The target is a nuclear transport factor 2 family protein from Bacteroidota.

Target sequence: MNTTVEQILMHHLIAFGDNNLDEILKDYTPESVIMTPNGTVKGLTEIQGFFEDFFEAIPTGSAFSMQQKIIEGNVAYIAWASKSNSVEIPMGTDTFVFEGDKIQYHTVADYRL

Starting nanobody, numbered sequentially along its chain: EVQLVESGGGLVQPGRSLTLSCAASGFTFNKVLMTWYRQAPGKQRELVAFIYRQIWYLADSVKGRFTISRDNAKNSIYLQMNSLRPEDTALYYCAAATKRSLRSKNWYMYWGQGTQVTVSS

Backbone model:
């Protein structure tokens, strides 16, 4: 088991579950990149905006079921489902590429009903 | 003092069900990631499930057969184990993960003593 990668992923999921942007951003650096089907998000200010937009769709307390968790070296993959009053997401996936104790690259996609 | 007390283990035949309980005390329950781990003889301890607020996860080996739930009023989590198989035989541990004091990024684990589940004909 890669303890460092798993611990950072757990921190990220807990911070996400708390809707705690300050804690979420501690897993990133100014050089971090989130890649989405709609484009690239670079830097801490833009990453904050990405999470703010996502939390509008999936507010604190929305159901969130992890369907898969895979860790290979410095890469983590998750698949999940979520539902809120405003949106249902039957499938979302994220890949995280870690450098040290930070997320260097993050891909994310979801399908919304 | 932090205490985690598991119960509900036992000897059962394949295909039967058991419910494990873990009662927690000595910390703020709703801000702690609660987990179930298991360890079979001669094997590494493996994650079975975790739950934090509305977020939950079940390992591939138990999906469709096990569920995890929590009751914040009773400071407890549960592992419902259905369709038990001989390979589910293990010592099952409840664990609580919390941050250390100061700015630690590492989670500290508190462990229960474990409850034995044996699935045998």
């Amino acid at each position: 088991m890669n303890t460092t990668v798993e611990q950072i992923l757990m921190h990220h999921l807990i911070a996400f579950g708390d809707n705690n942007l300050d804690e979420i951003l501690k897993d990133y650096t100014p050089e971090s990149v989130i890649m989405t089907p709609n484009g690239t998000v670079k830097g801490l200010t833009e990453i904050q905006g990405f999470f703010e937009d996502f939390f509008e769709a999936i507010p604190t307390g929305s159901a969130f079921s992890m369907q898969q968790k895979i860790i290979e070296g410095n890469v983590a993959y998750i698949a999940w489902a979520s539902k809120s009053n405003s949106v249902e997401i039957p499938m979302g996936t994220d890949t995280f590429v870690f450098e040290g104790d930070k997320i260097q690259y993050h891909t994310v996609a979801d399908y919304r009903l | 003092e932090v205490q985690l007390v598991e119960s509900g283990g036992g000897l059962v035949q394949p295909g039967r069900s058991l419910t494990l309980s873990c009662a927690a005390s000595g910390f703020t329950f709703n801000k702690v990631l609660m987990t179930w781990y298991r360890q079979a003889p001669g094997k590494q301890r493996e994650l079975v499930a975790f739950i934090y607020r509305q977020i939950w996860y079940l390992a591939d080996s138990v999906k469709g057969r096990f569920t995890i739930s929590r009751d914040n009023a009773k400071n407890s989590i549960y592992l419902q184990m259905n369709s038990l198989r001989p390979e589910d035989t293990a010592l099952y541990y409840c664990a609580a993960a919390t941050k250390r004091s100061l700015r630690s990024k590492n989670w500290y684990m508190y462990w229960g003593q474990g409850t034995q589940v044996t699935v045998s004909s």

All structures and binding effects here are computed, not measured, and may be mistaken.

Q: What happens when W107L replaces a tryptophan in the binder's CDR3 with leucine?

A: The design ranks far better and becomes the template, the sequence on which further swaps are made. The starting nanobody cannot be placed reliably on the target, whereas L107 now rests against the target's helical residues M10, H11 and I14. Leucine plausibly fits this largely nonpolar patch more easily than a bulky indole ring.

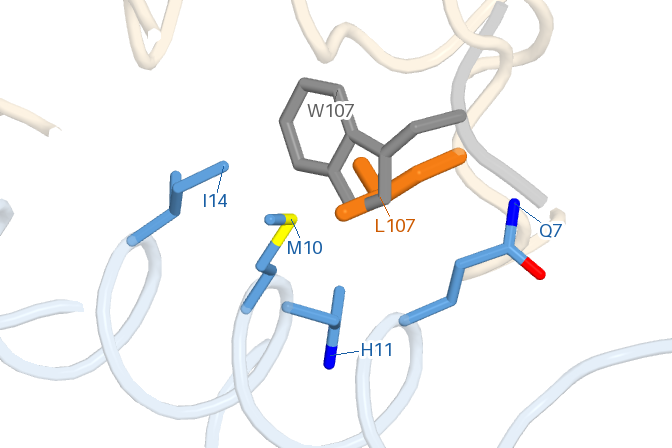
W107L beside target Q7, M10, H11 and I14, with the old side chain gray, the new one orange and target residues blue. Here and below, any dashes link polar atoms that lie close in one sampled model; the text follows the consensus of the predictions, so the two can differ.

Q: Can aspartate stand in for tyrosine in CDR2, as Y52D?

A: This design is far less likely to bind, by the model, and the template stays. Y52 lies against target I14, G17 and D18 and hydrogen-bonds to D18, while the variant has no dependable pose. Aspartate removes the ring and would bring a negative charge near the target's D18, and either could be to blame.

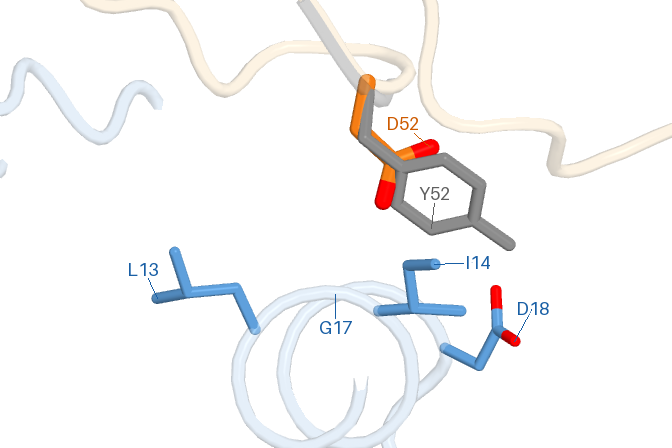
Y52D laid onto the template's pose, near target L13, I14, G17 and D18.

Q: What does M109R do by adding a positive charge to CDR3?

A: It ranks worse and is dropped. M109 only grazes target Q7 and M10, and R109 finds no lasting partner. The pose shifts: binder F50 trades target L13 and M66 for M10, and binder Y52 loses target G17. Even a marginal residue can apparently disturb contacts in another loop.

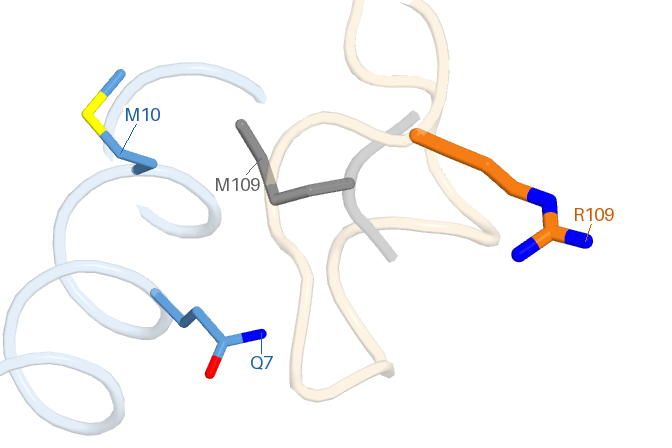
M109R with target Q7 and M10.

Q: How does the binder respond to Y57V, a smaller side chain in CDR2?

A: The modelled interface deteriorates sharply, so tyrosine stays. Y57 leans on M66, Q68 and K69 in a target strand, and with valine the binder has no trustworthy placement. A short, branched side chain probably cannot cover the surface that the ring spans.

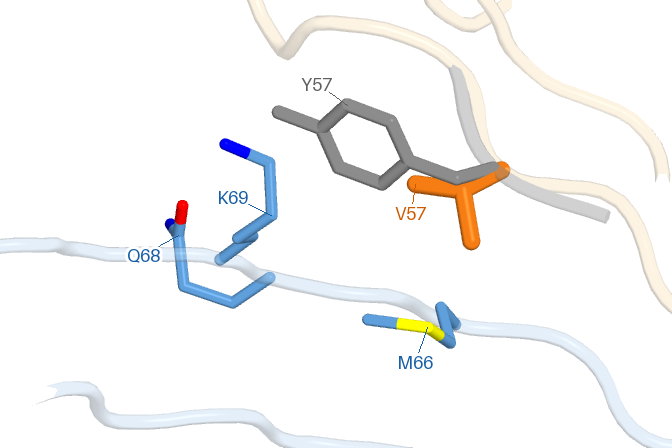
Y57V superimposed on the template's pose, beside target M66, Q68 and K69.

Q: And valine in CDR3, through L107V?

A: The swap is predicted to be harmful and is not kept. L107 touches target M10, H11 and I14. V107 retains only H11, though it adds a backbone hydrogen bond to target Q7 and binder M109 settles against target M10. The shorter side chain seems to give up more packing than these gains repay.

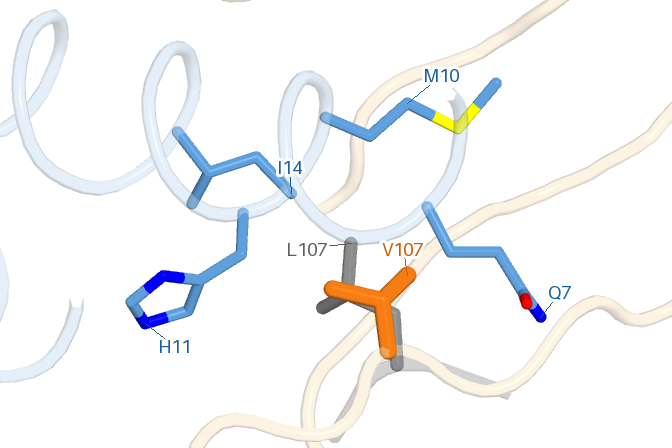
L107V among target Q7, M10, H11 and I14.

Q: Suppose the neighboring CDR3 position turns hydrophobic, with N106L?

A: The design ranks worse, and N106 remains. Asparagine just brushes target T3, and leucine just brushes target Q7 and I8, so little of the new nonpolar surface is likely to be buried. Elsewhere, binder K105 gains a hydrogen bond to the backbone of target K26 but approaches the like-charged target K102, and binder L102 loses its backbone bond to K26. These changes may add to the cost.

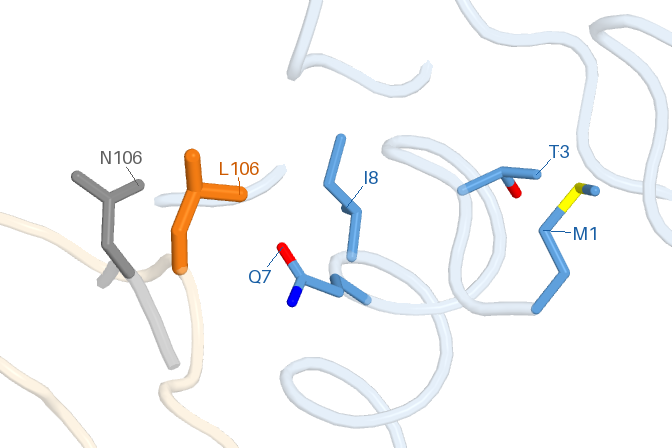
N106L near target M1, T3, Q7 and I8.

Q: What comes of removing a CDR2 side chain altogether, with Q54G?

A: The modelled interface improves, making this the template. Q54 touches target G61 and forms a backbone-to-backbone hydrogen bond with target F64. Glycine gives up the first contact and keeps the bond, while binder R53 moves its packing from target D18 to T60. The backbone appears to be what matters at position 54, although the contacts do not fully explain the gain.

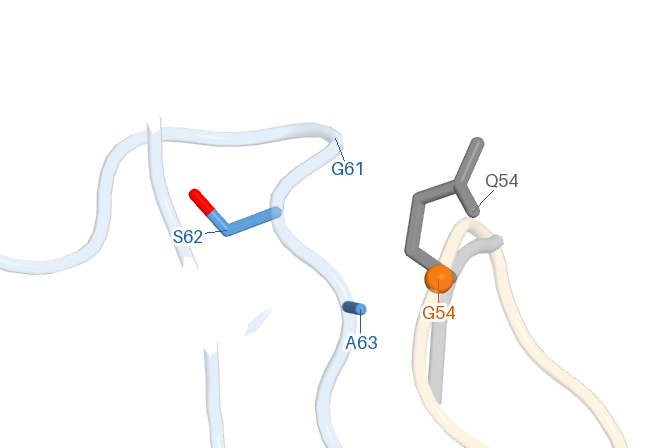
Q54G alongside target G61, S62 and A63.

Q: How does W56T fare, two residues along in CDR2?

A: By the model it is less likely to bind, so the template is unchanged. Threonine preserves the backbone hydrogen bonds with target F64 and M66 but lacks tryptophan's contact with target S65. CDR3 also loses ground, as binder K99 parts from target E23 and binder L102 and K105 lose contacts with target K26. The cost may therefore lie partly away from the swap.

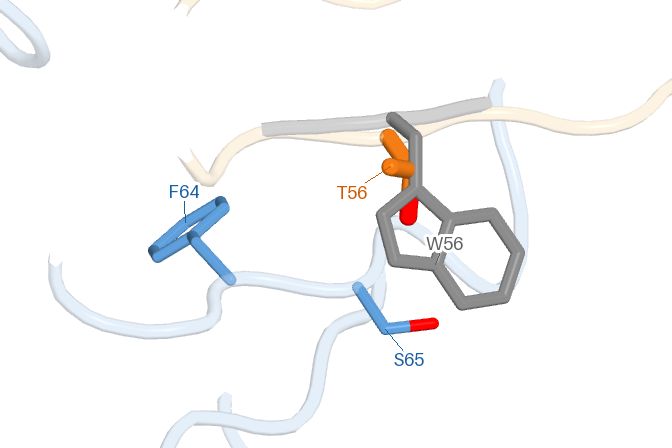
W56T next to target F64 and S65.

Q: Does an aromatic ring with a hydroxyl suit CDR3, as in L107Y?

A: It ranks worse, and leucine is retained. Y107 meets only target Q7, where L107 covers target M10, H11 and I14. The binder shifts, and its K99 switches salt-bridge partners from target E23 to D18. Taken with tryptophan and valine, this suggests a preference for an aliphatic side chain of intermediate size.

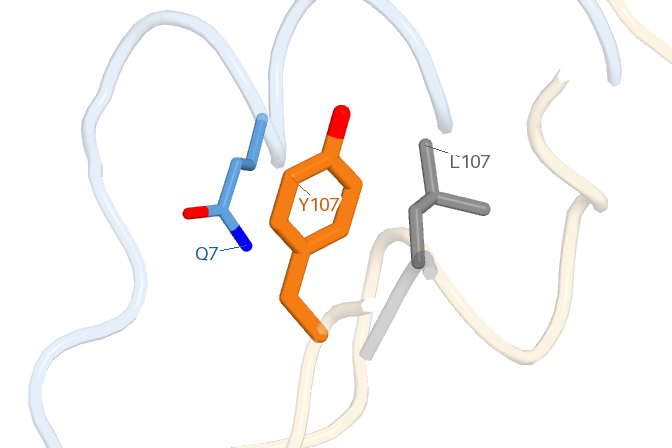
L107Y with target Q7, the old binder laid onto the new pose.

Q: What if K99A trims a CDR3 lysine to alanine?

A: This is predicted to be helpful and gives the new template. K99 forms a salt bridge with target E23 but also sits near the positive target K26. Alanine still touches E23, with neither attraction nor repulsion. The pose shifts, bringing binder L47, F50 and L102 onto target M10 as binder L33 leaves it. Relief of repulsion and this repacking may together outweigh the lost salt bridge.

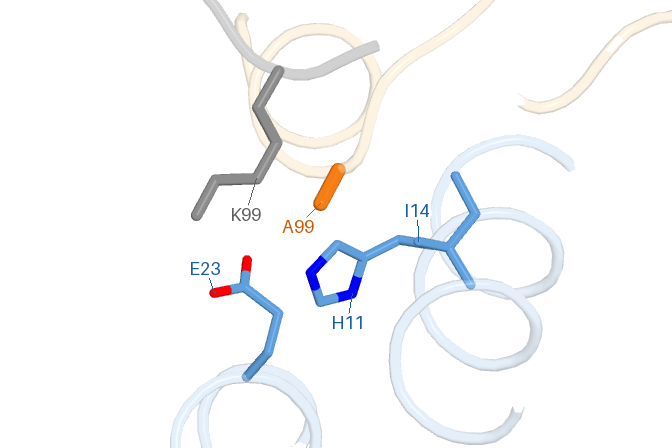
K99A near target H11, I14 and E23, with the old binder overlaid on the new pose.

Q: Does the longer, more flexible side chain of I55M change things in CDR2?

A: The ranking is about the same, and I55 stays. Isoleucine contacts target F64, while methionine also reaches target L13 and M66. However, binder F50 loses target L13, and binder L33 replaces L47 against target M10. Packing seems to be redistributed with little net benefit.

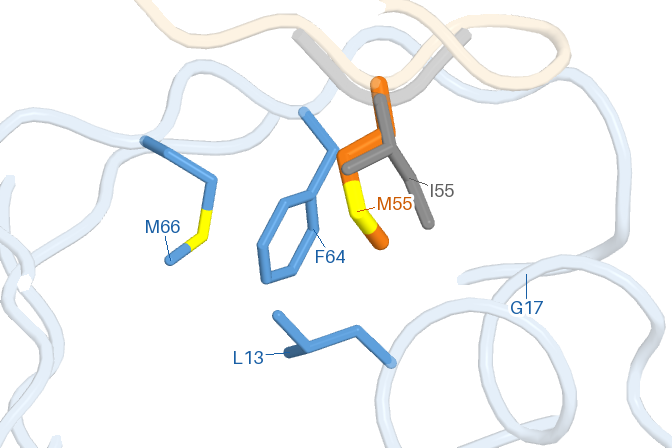
I55M among target L13, G17, F64 and M66.

Q: What about a long but uncharged residue in CDR3, through A99Q?

A: The modelled interface deteriorates, so alanine is kept. Both residues touch target E23, but with glutamine the binder's L47 loses target M10. Since lysine and glutamine both trail alanine, charge alone is an unlikely explanation, and small size probably matters here.

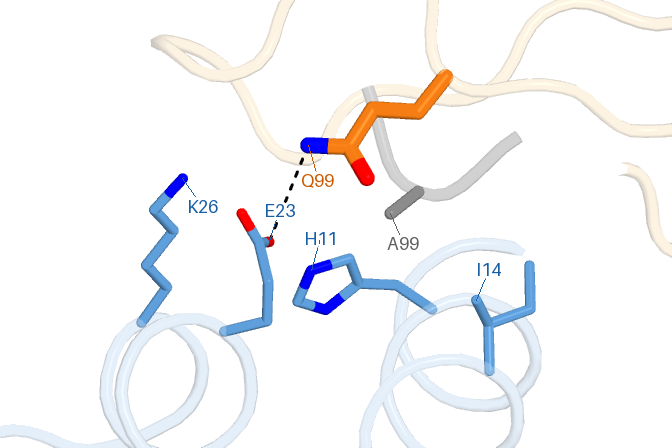
A99Q beside target H11, I14, E23 and K26.

Q: What follows when G54M gives that CDR2 position a side chain again?

A: The swap is predicted to be harmless, with no gain, and the template keeps glycine. M54 holds the backbone bond with target F64 and touches target G61, much as glutamine does. There is evidently room for a long side chain, so glycine's earlier advantage is hard to attribute to size alone.

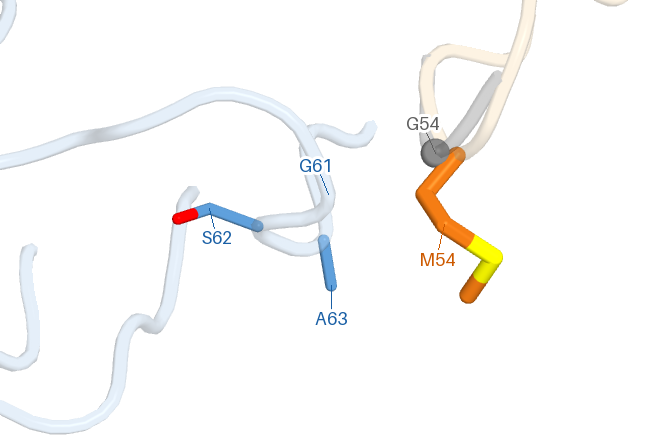
G54M with target G61, S62 and A63.

Q: Can leucine take the place of tyrosine in CDR2, as Y57L?

A: The design ranks worse and is set aside. Like Y57 in this template, L57 contacts target M66 and K69. Elsewhere, binder L47 loses target M10 and binder S104 gains a backbone hydrogen bond to target Q7. Having the same partners need not mean an equal fit, and a flat ring may lie better along this strand.

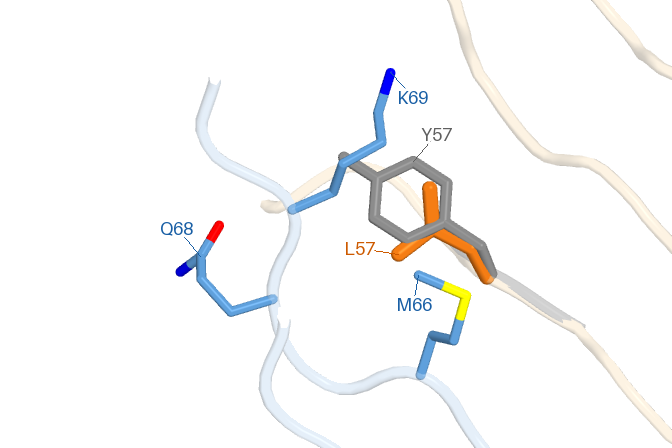
Y57L facing target M66, Q68 and K69.

Q: How does methionine compare with the other CDR2 tyrosine, in Y52M?

A: The model makes binding less likely, and Y52 stays. Methionine still lies against target I14, G17 and D18, but the hydrogen bond to D18 is gone. Binder L47 and F50 also leave target M10, while binder R53 and I55 gain contacts. Tyrosine probably suits this site because it offers both a packing surface and a hydrogen-bond donor.

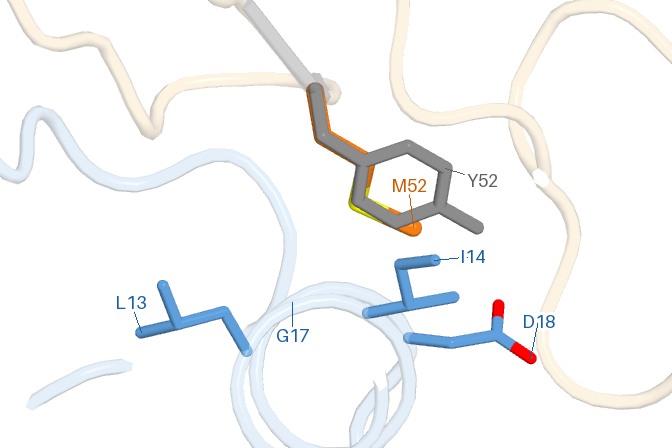
Y52M beside target L13, I14, G17 and D18.

Q: What is the effect of Y57F, which removes only a hydroxyl from CDR2?

A: It ranks about level with the template, which is retained. F57 keeps the contacts with target M66 and K69, and binder I55 and F50 also reach those two residues, respectively. Set beside valine and leucine, this points to the aromatic ring as the useful feature at position 57.

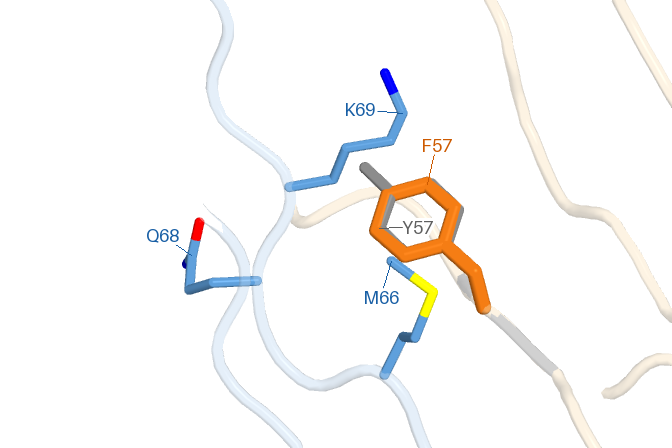
Y57F with target M66, Q68 and K69.

Q: Where does W56L, an aliphatic residue for the CDR2 tryptophan, leave the design?

A: Predicted binding is essentially unchanged, and W56 remains. Leucine keeps the backbone bonds with target F64 and M66 and loses target S65, just as threonine does. That lost contact is therefore unlikely to explain threonine's result by itself. A larger hydrophobic residue may support the loop better, though the two swaps are made on different templates.

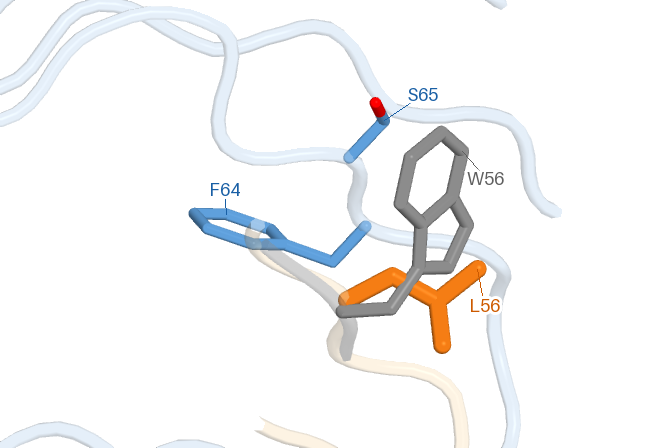
W56L alongside target F64 and S65.

Q: What does histidine bring to CDR3 in M109H?

A: The design ranks about the same and is not adopted. M109 now only skims target N2, and H109 has no stable contact. Binder R103 gains a hydrogen bond to the backbone of target D101, while binder Y108 loses target Q7, among other exchanges. Direct contact from position 109 seems dispensable, so arginine's cost may stem from its charge or length.

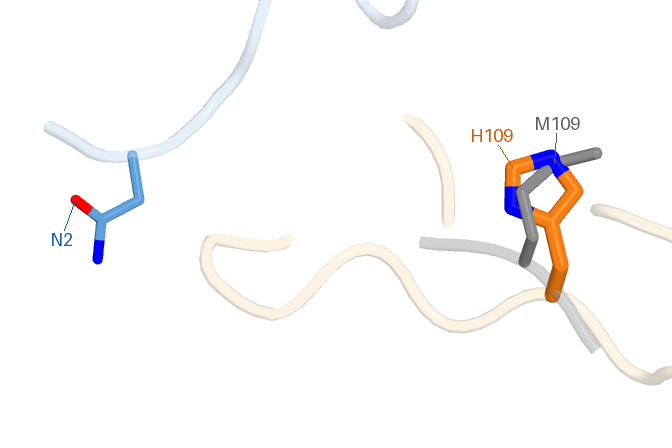
M109H near target N2.

The best design overall carries W107L, Q54G and K99A. It ranks far better than the start, and its interface is predicted with confidence.

Its sequence is: EVQLVESGGGLVQPGRSLTLSCAASGFTFNKVLMTWYRQAPGKQRELVAFIYRGIWYLADSVKGRFTISRDNAKNSIYLQMNSLRPEDTALYYCAAATARSLRSKNLYMYWGQGTQVTVSS

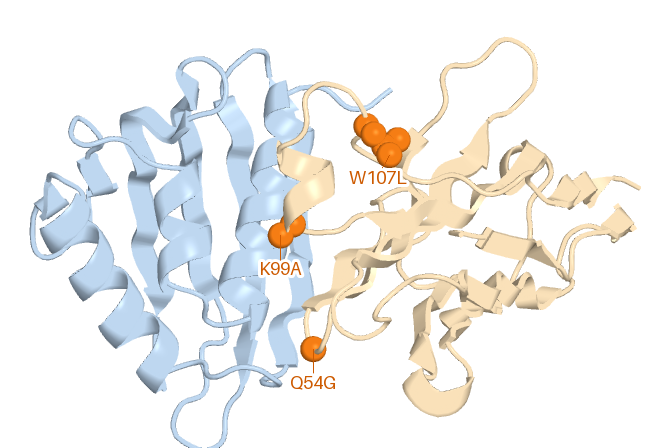
The whole complex, with the target pale blue, the binder pale orange and the changes W107L, Q54G and K99A marked as orange spheres.

The predictions favor a binder whose CDR2 pairs with the target's strand, using the backbone at positions 54 and 56 to bond with target F64 and M66. Glycine or methionine serves at 54, isoleucine or methionine at 55, and tryptophan or leucine at 56. Two binder rings flank this stretch: tyrosine at 52, which covers target I14 and G17 and hydrogen-bonds to D18, and tyrosine or phenylalanine at 57, against target M66 and K69.

On the target's helix, the model favors hydrophobic cover for M10, H11, L13 and I14, supplied by binder L33, L47, F50 and L102. Binder R53 forms a salt bridge with target D18, and binder R103 with target D27 and D101, although no swap tests these six binder positions. In CDR3, a small residue is preferred at 99 and leucine at 107. L107 has no steady target contact in the final pose, so its role there may be indirect.

The predictions argue against losing either ring, above all to aspartate at 52 or valine at 57. They also disfavor glutamine at 54, threonine at 56, long polar side chains at 99, leucine at 106, valine or a large aromatic at 107, and arginine at 109.